Recognition of a Capnocytophaga DUF2750 Domain-Containing Protein by an Antibody Fv

The target is a DUF2750 domain-containing protein from Capnocytophaga, and the binder is an antibody Fv made of a heavy chain (H:) and a light chain (L:). No experiment stands behind this account: the structures and the binding effects are all computational predictions. Residues are numbered sequentially along each chain shown. Binder residues carry a chain prefix; target residues carry none.

Target sequence: MQQELLDSYYHFIREVVTTQTVYCLRDVQSEYVAACTSNDFVSQDQEEEVGVFVFWSEKEAAEACQKEEWEEYKVDEIPLSEFMEEWCLDMYQDDIVAGINFSSDLYGYEESALELLKTLIDEVEVQRVSLSFNSFTSLDDLKEYVKENEIE

Starting binder, heavy and light chains: VH: QVQLVQSGGEVKKPGASVKVSCKASGYGIRHLRVSWVRQAPGQGLEWMGWIKLHNGETKYAQKVQGRVSMTIDTHTSTANMELRSLRSDDTAVYYCAKVKFRWYVNHRDIVLEVWGQGTTVTVSS VL: DVVMTQSPLSLPVTLGQPASISCRSSQSLLHSNGNNYLSWFQQRPGQSPRRLIYKASNRLSGVPDRFSGSGSGTDFTLKISRVEAEDVGVYYCMQTIEDTPTFGGGTKVEIK

A model of the two together, with the target as the first chain:
């Protein structure tokens, strides 16, 4: 079970770097992404439970989760560069955890947004993918910023 | 830790504009969100809006929409708030504060922490 | 916008006595998720505001346990069980049930 989740997590990593696309489910009215509560993580200030935002490497995997509280949500796409420089950094700042490739049971691997970002940076380097960022001059610039934030 | 240091106080005439600066220092400041809150003499606090430093994304309070512009200088890590068409009731201490969004089930809560020292703006004839 | 009304506007208190501050909102702050999105701030003389309480009743780390928040829906209370000299200042409630936060008018706590 844990190995299957980890395999699905690394499938996400490889696939989103290859396609440069991340999928989410988005509520049309609120514009919120599909979210749930983590049992495995606590906030950095240790006040409360931590929110989980959920993402998929494939559209069909996201569609399989359009049920229960997410039944009326619509599939949306996030460019990989935006996911890395906006979503991961926003989530880390806000103590929000990434849920990755949840199955139709609405369950899957959870990871720190900063650790997810580090893993994505490594995979971009392995695949030698060229990415353009709006807020960073290069992948190395983003990588150095991430290293500085590990001290926090 | 993030620190916020604001520009000095100003005296302005009605109809003019004022620009208040909020300089961030510390770790993680390139992705920081800054909110502006003002406090008229002897009165309560009024939220004005926020800006994300790295991309300039903003949200303004309805009451000041159309008169306020929040901008950034990424080179100096400085958020700026400009208030136009000043009136005497714009006399206040203007604070900047770090914004954190806390997610709960189906709700994004706004958290204001790490406040600047305040900037007094006086609007008088 | 949600209107927040505080009372009293001024609250003189003898050292060691309790203090009670009321905050009322024009709409319910109780979300369907069961949380009340109300915070309390303290502003000491000459200082910037400091958050004390979130979600109506949860104290932030470092806030003395003499501070307690209660209430639900539209009516909320901040209590100081035994007022100390350092508690002098203005106290504000703030709602975040909506994306545009609004504050109460403040309650000035003074030692008489």
């Amino acid at each position: 079970m844990q190995q299957e989740l980890l395999d699905s997590y690394y499938h996400f990593i490889r696939e989103v770097v290859t396609t440069q696309t991340v999928y989410c489910l988005r509520d049309v009215q609120s514009e919120y992404v599909a979210a749930c509560t983590s049992n495995d993580f606590v906030s950095q200030d240790q006040e409360e439970e931590v929110g989980v935002f959920v993402f998929w490497s494939e559209k069909e995997a996201a569609e399989a989760c359009q049920k229960e509280e997410w039944e009326e949500y619509k599939v949306d796409e996030i460019p990989l560069s935006e996911f890395m420089e906006e979503w991961c950094l926003d989530m880390y700042q806000d103590d929000i955890v990434a849920g990755i490739n949840f199955s139709s049971d609405l369950y899957g691997y959870e990871e720190s947004a900063l650790e997810l970002l580090k893993t994505l940076i490594d995979e971009v380097e392995v695949q030698r993918v060229s990415l353009s960022f709006n807020s960073f001059t290069s992948l190395d610039d983003l990588k150095e910023y991430v290293k500085e934030n590990e001290i926090e | 830790q993030v620190q916020l240091v604001q520009s000095g106080g100003e005296v302005k005439k009605p109809g003019a504009s004022v620009k208040v600066s909020c300089k961030a220092s510390g770790y993680g400041i390139r992705h920081l969100r800054v909110s502006w809150v003002r406090q008229a003499p002897g009165q309560g606090l009024e939220w004005m809006g926020w800006i994300k430093l790295h991309n300039g994304e903003t949200k303004y309070a309805q009451k000041v929409q159309g008169r306020v512009s929040m901008t950034i200088d990424t080179h100096t890590s400085t958020a700026n708030m400009e208030l136009r068409s000043l009136r005497s009731d714009d006399t206040a201490v203007y604070y900047c504060a770090k914004v954190k969004f806390r997610w709960y089930v189906n709700h994004r809560d706004i958290v204001l922490e790490v406040w600047g020292q305040g900037t007094t703006v006086t609007v008088s004839s | 916008d949600v209107v927040m009304t505080q009372s009293p506007l001024s609250l003189p208190v003898t050292l060691g006595q309790p203090a009670s501050i009321s905050c009322r909102s024009s709409q319910s702050l109780l979300h369907s998720n069961g949380n009340n999105y109300l915070s309390w701030f303290q502003q000491r003389p000459g200082q910037s505001p400091r958050r004390l309480i979130y979600k109506a009743s949860n104290r932030l780390s470092g806030v003395p346990d003499r501070f307690s928040g209660s209430g639900s829906g539209t009516d909320f209370t901040l209590k100081i069980s035994r007022v100390e000299a350092e508690d002098v200042g203005v106290y504000y409630c703030m709602q975040t049930i909506e994306d545009t936060p609004t504050f109460g008018g403040g309650t000035k706590v003074e030692i008489k």

The starting design sits mainly through its heavy chain on an acidic, partly helical face of the target. H:Arg33 forms a salt bridge with Asp94, H:Lys52 with Asp90, and H:Lys100 with Asp95. H:His31 hydrogen-bonds to Asp90 and to the backbone of Glu85, while H:Arg30 reaches the backbone of Ser135 and rests against Phe136 and Tyr145. In CDR-H3, H:Trp103 lies against Tyr32, Ala35, Phe53 and Ile96. The light chain contributes little beyond L:Tyr54, which sits against Glu47 and Glu48. This design is the first baseline; each mutant below is compared with the best design reached before it.

1. If H:His54Asn/H:Arg108Met is engineered into this binder, the target is predicted to find it a tighter partner, and the mutant becomes the baseline. In CDR-H2, His54 hydrogen-bonds to Glu86 and lies against it; Asn54 only grazes Glu86 and Ser135. In CDR-H3, Arg108 rests on Tyr32, whereas Met108 lightly touches Tyr32, Phe53 and Ile96. H:Trp103 leaves Tyr32 and gains Cys36, Thr37 and Gly51. The gain may come from this fuller apolar packing of the tryptophan, though the two mutations are not separated.

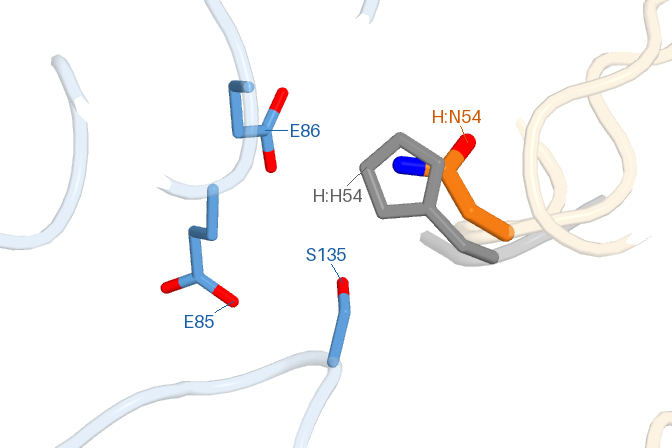
H:His54Asn, with the old side chain in gray, the new one in orange and target residues Glu85, Glu86 and Ser135 in blue. Each close-up shows one of several predicted models, with close polar atoms joined by dashes; some don't hold up in repeat predictions, and the text doesn't count them.

2. H:Arg30Tyr/H:Tyr104Phe: binding is predicted to deteriorate versus the baseline, which stays in place. In the baseline, Arg30 of CDR-H1 pairs with Asp141 and rests on Phe136 and Tyr145. Tyr30 instead packs among Leu89, Tyr92, Leu114, Tyr145, Val146 and Asn149, with new hydrogen bonds to backbone there. Position 104, in CDR-H3, has no steady target contact before or after. The whole pose shifts, and H:Lys52 loses its salt bridge with Asp90. A plausible reason is that tyrosine's added contacts do not repay the lost charge pairing.

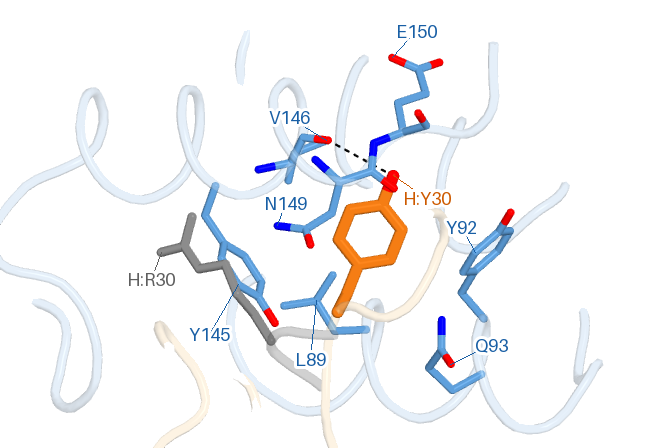
H:Arg30Tyr, with the old binder laid onto the new pose and target residues Leu89, Tyr92, Gln93, Tyr145, Val146, Asn149 and Glu150 drawn.

3. The H:Val99Met/H:His107Phe substitution is predicted to enhance affinity for the target, and it is carried forward as the baseline. Both residues belong to CDR-H3 and sit at the margin of the interface. Val99 and Met99 alike just brush Gln93; His107 grazes Tyr32, and Phe107 has no steady target contact. H:Lys100 also stops resting against Asp94. The contacts therefore do not explain the improvement, and neither mutation can be given the credit.

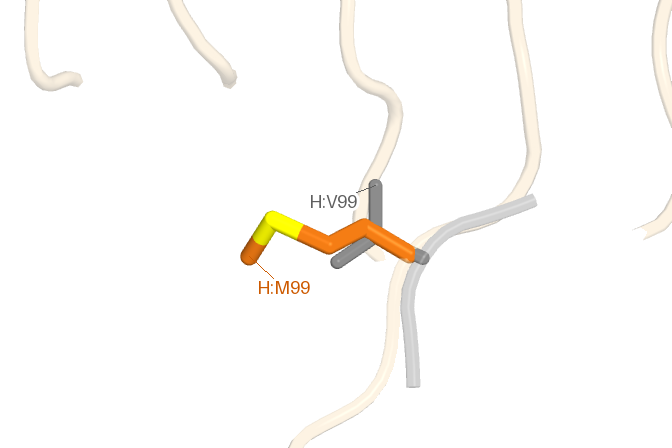
H:Val99Met, with no target residue close enough to be drawn.

4. Here H:Ile29Thr/H:Arg102Lys is examined. Binding to the target is predicted to be enhanced by it, and this mutant becomes the baseline. In CDR-H1, residue 29 makes only slight contact with Tyr145 in either form. In CDR-H3, Arg102 forms a salt bridge with Glu48; Lys102 rests against Glu48 and hydrogen-bonds to the backbone of Glu49. H:Tyr27 also comes to lie on Ile151. Lysine keeps the positive charge that suits this acidic stretch, which may help, but the effect of threonine is not isolated.

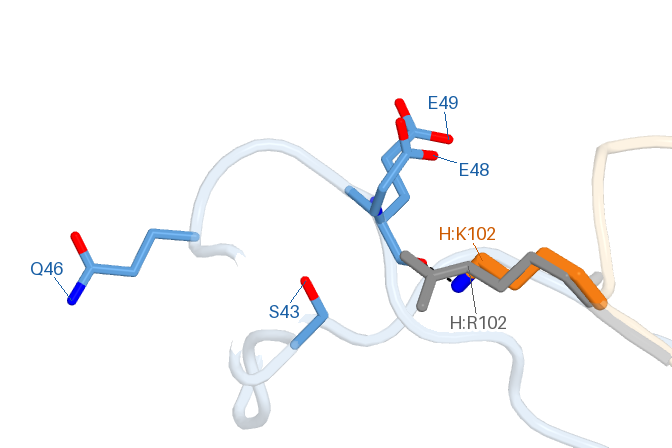
H:Arg102Lys, with target residues Ser43, Gln46, Glu48 and Glu49.

5. Here is the call for H:Tyr27Phe/H:Leu32His: predicted binding is flat, and the baseline is kept. Both residues lie in CDR-H1. Tyr27 packs against Ile151, while Phe27 moves to Glu152. Leu32 and His32 each skim Gln93, although the backbone hydrogen bond from H:His31 to Gln93 disappears. Phenylalanine retains the aromatic ring without the hydroxyl, so the result suggests that this hydroxyl matters little here.

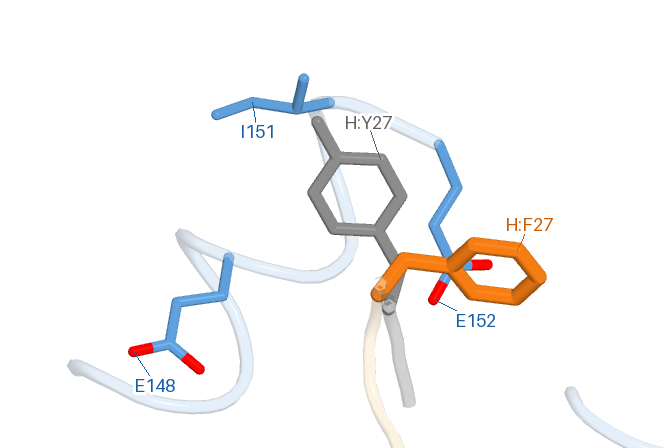
H:Tyr27Phe, with target residues Glu148, Ile151 and Glu152.

6. H:Met99Leu/H:Trp103Tyr seems to diminish predicted affinity, and by a large margin; the baseline stands. Trp103, in CDR-H3, packs against Ala35, Cys36, Thr37, Val50, Gly51 and Ile96. Tyr103 keeps Ile96, adds Phe53 and loses the rest. Leu99 gives up the faint touch of Met99 on Gln93. H:Arg30 loses its salt bridge with Asp141, while H:Lys52 gains one with Glu86. The smaller, more polar tyrosine probably fills this largely apolar site less well, though Met99Leu may contribute.

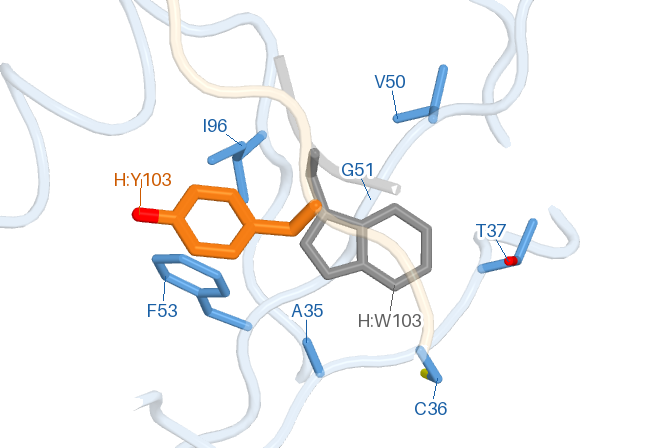
H:Trp103Tyr, with target residues Ala35, Cys36, Thr37, Val50, Gly51, Phe53 and Ile96.

7. If H:Thr29Met/H:Trp103Ser is engineered into this binder, the target is predicted to find it a much looser partner. The baseline does not change. Thr29 has only a light contact with Tyr145, whereas Trp103 covers the surface from Ala35 to Thr37, along with Val50, Gly51 and Ile96. The model does not settle on a reliable placement for the mutant, so its new contacts cannot be read. Serine is small and polar, and the loss of tryptophan's apolar bulk is a likely reason for the drop.

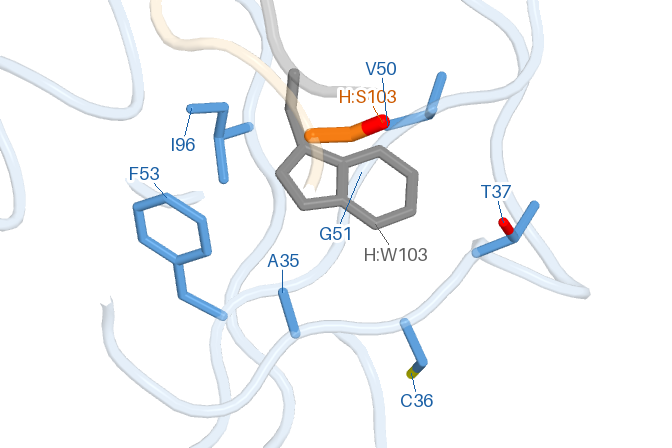
H:Trp103Ser, with target residues Ala35, Cys36, Thr37, Val50, Gly51, Phe53 and Ile96.

8. H:His31Leu/H:Arg33Ser: binding is predicted to deteriorate greatly versus the baseline, which is retained. In CDR-H1, His31 packs on Leu89, and its backbone hydrogen-bonds to Gln93 and Tyr145. Leu31 packs more widely, on Leu89, Tyr92, Gln93 and Tyr145, but keeps only the backbone bond to Tyr145. Arg33 bridges Asp90 and Asp94; Ser33 merely brushes Gln93. H:Lys52 also loses Asp90. The removal of a positive charge facing two aspartates is the likelier cause, but the pair leaves this unproven.

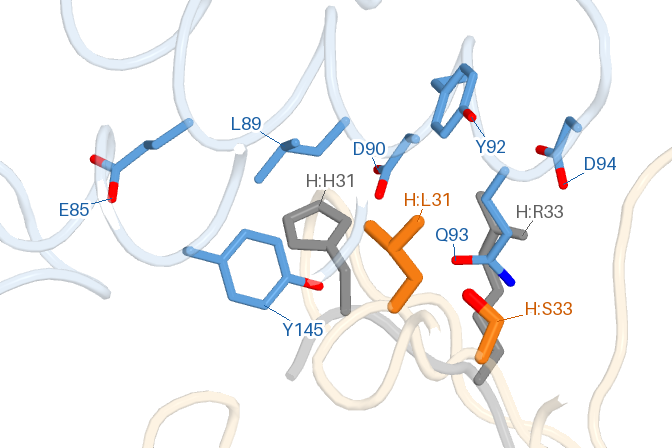
H:His31Leu and H:Arg33Ser, with target residues Glu85, Leu89, Asp90, Tyr92, Gln93, Asp94 and Tyr145.

9. The H:Tyr27Thr/H:Tyr104Ser substitution is predicted to be neutral with respect to affinity for the target, so the baseline carries on. Tyr27 rests on Ile151; Thr27 exchanges this for packing and a hydrogen bond with Glu152. In CDR-H3, Tyr104 hydrogen-bonds to Glu48, while Ser104 has no steady target contact. H:Thr29 gains a backbone hydrogen bond to Tyr145. The new polar contact at Glu152 may offset what is lost at Glu48.

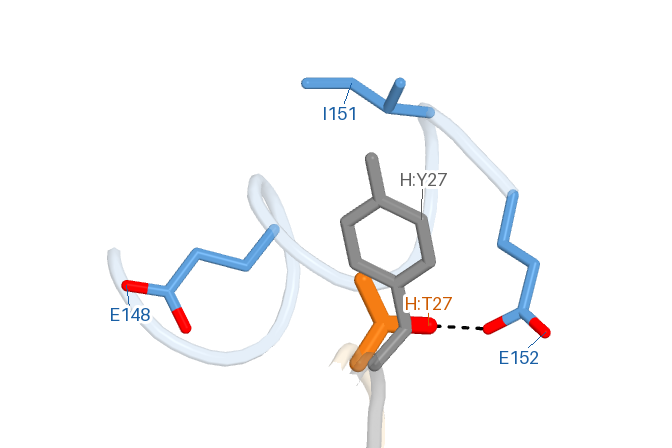
H:Tyr27Thr, with target residues Glu148, Ile151 and Glu152.

10. Here H:Gly28Trp/H:Trp103Lys is examined. Binding to the target is predicted to be strongly diminished by it, and the baseline remains. Gly28, in CDR-H1, contributes a backbone hydrogen bond to Tyr145, and Trp103 contributes its broad packing around Ala35, Cys36 and Gly51. No trustworthy pose emerges for the mutant. A charged lysine suits an apolar site poorly, which may account for much of the loss, but a bulky tryptophan in place of glycine could also do harm.

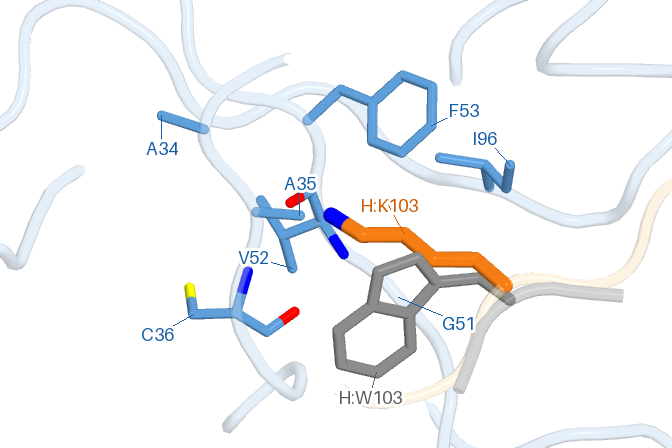
H:Trp103Lys, with the mutant laid onto the earlier design's pose and target residues Ala34, Ala35, Cys36, Gly51, Val52, Phe53 and Ile96 drawn.

11. Here is the call for H:Tyr27Lys/H:Arg30Thr: predicted binding is down, and the baseline is unchanged. Tyr27 packs on Ile151; Lys27 only skims Glu148, Asn149 and Glu150. Arg30 pairs with Asp141, hydrogen-bonds to the backbone of Ser135 and rests on Phe136 and Tyr145. Thr30 retains only Tyr145, through packing and a hydrogen bond. H:His31 loses its backbone bonds to Gln93 and Tyr145. The shorter, uncharged threonine cannot replace arginine's salt bridge, a probable but not isolated reason.

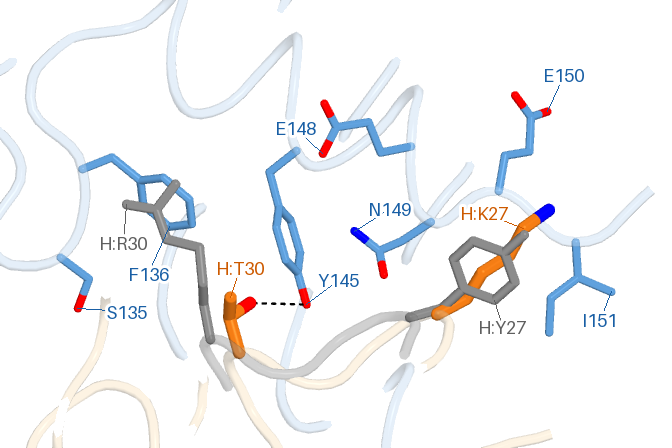
H:Arg30Thr and H:Tyr27Lys, with target residues Ser135, Phe136, Tyr145, Glu148, Asn149, Glu150 and Ile151.

12. H:Leu32Ile/H:Phe107Leu seems to diminish predicted affinity, again by a large margin, and the baseline holds. Leu32 and Ile32 both touch Gln93 only faintly. Phe107 grazes Tyr32, and Leu107 has no steady target contact. Elsewhere, H:Arg30 and H:His31 lose backbone hydrogen bonds to Tyr145 and Gln93 respectively, and H:Lys102 loses its bond to the backbone of Glu49. These losses accompany the decline, but the direct contacts of the mutated residues do not explain its size.

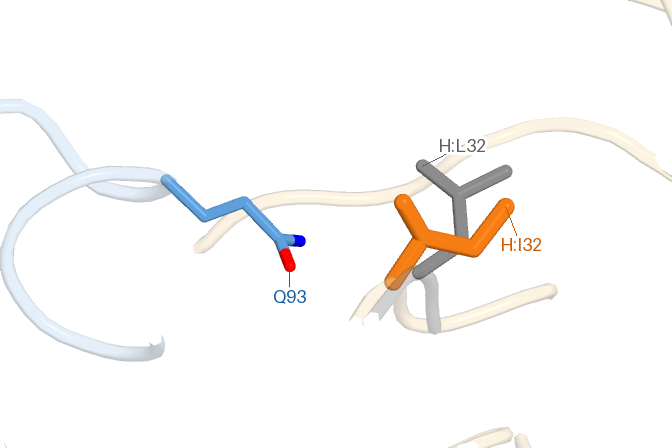
H:Leu32Ile, with target residue Gln93.

13. If H:Tyr27Asp/H:Phe101Gly is engineered into this binder, the target is predicted to find it a far looser partner; the baseline is not replaced. Tyr27 gives up Ile151, and Asp27 only grazes Glu148 and Asn149. In CDR-H3, Phe101 and Gly101 both make a backbone hydrogen bond to Asp94. H:Trp103 loses its packing on Val50. Placing a negative charge near Glu148 is probably unfavorable, although the loss of the phenylalanine side chain may also matter.

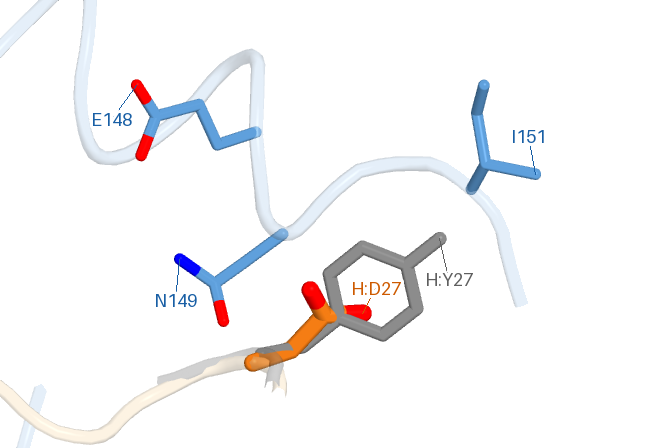
H:Tyr27Asp, with target residues Glu148, Asn149 and Ile151.

14. H:Leu32Arg/H:Phe101Trp: binding is predicted to deteriorate severely versus the baseline, which survives. Leu32 scarcely meets Gln93, whereas Arg32 forms a salt bridge with Asp90, hydrogen-bonds to the backbone of Glu85 and packs on Leu89. Trp101 keeps the backbone hydrogen bond of Phe101 to Asp94. Yet H:Arg30 loses Ser135 and Phe136, and H:Gly28 loses Tyr145. The large charged side chain may gain its contacts at the expense of its neighbours; the role of Trp101 remains unresolved.

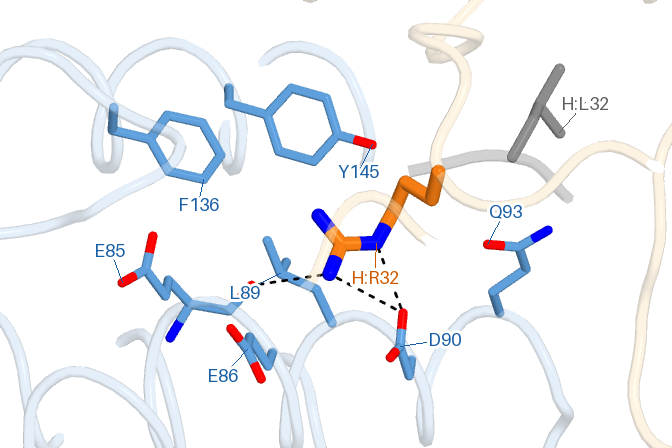
H:Leu32Arg, with target residues Glu85, Glu86, Leu89, Asp90, Gln93, Phe136 and Tyr145.

The best design overall is the mutant from the fourth trial, which combines H:His54Asn, H:Arg108Met, H:Val99Met, H:His107Phe, H:Ile29Thr and H:Arg102Lys. It is predicted to bind far better than the starting design, through a confidently modelled interface.

Final binder, heavy and light chains: VH: QVQLVQSGGEVKKPGASVKVSCKASGYGTRHLRVSWVRQAPGQGLEWMGWIKLNNGETKYAQKVQGRVSMTIDTHTSTANMELRSLRSDDTAVYYCAKMKFKWYVNFMDIVLEVWGQGTTVTVSS VL: DVVMTQSPLSLPVTLGQPASISCRSSQSLLHSNGNNYLSWFQQRPGQSPRRLIYKASNRLSGVPDRFSGSGSGTDFTLKISRVEAEDVGVYYCMQTIEDTPTFGGGTKVEIK

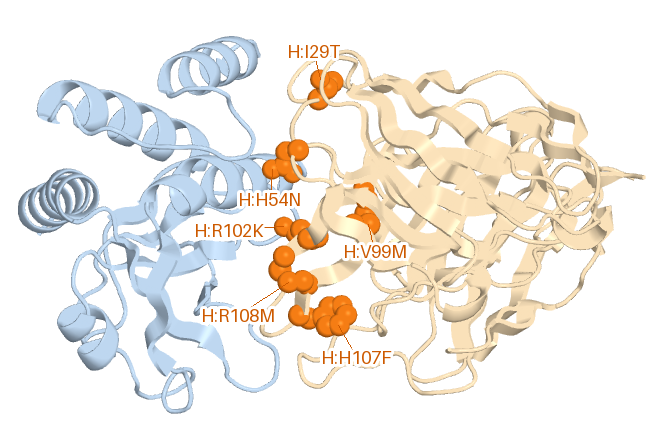
The whole final complex, with the target in pale blue, the binder in pale orange and the side chains that differ from the start as orange spheres.

What this target wants from a binder, as the predictions favor it, is a large aromatic anchor surrounded by positive charge. H:Trp103 is the anchor, lying against Ala35, Cys36, Thr37, Val50, Gly51 and Ile96. Tyrosine, serine and lysine there all accompany large predicted losses, each alongside a second mutation, so tryptophan is best kept.

Around it, the acidic surface favors basic side chains. H:Arg33 faces Asp90 and Asp94, H:Lys52 faces Asp90, and H:Lys100 faces Asp95; the last two are never mutated, so their value is inferred from contacts alone. H:Arg30 pairs with Asp141, and both tyrosine and threonine there accompany weaker predicted binding. Near Glu48 and Glu49, lysine at H:102 belongs to an improved pair. More charge is not always better, as H:Leu32Arg shows within its pair.

Position H:27 is more permissive: phenylalanine and threonine appear in neutral pairs. Aspartate beside Glu148 is best avoided, while lysine remains uncertain because it was tried only with the loss of Arg30. H:Tyr104 seems dispensable, since serine is tolerated in a neutral pair. At H:32, histidine is tolerated but isoleucine and arginine fall in losing pairs. At H:107, phenylalanine belongs to an improved pair and leucine to a much weaker one, for reasons the contacts do not reveal.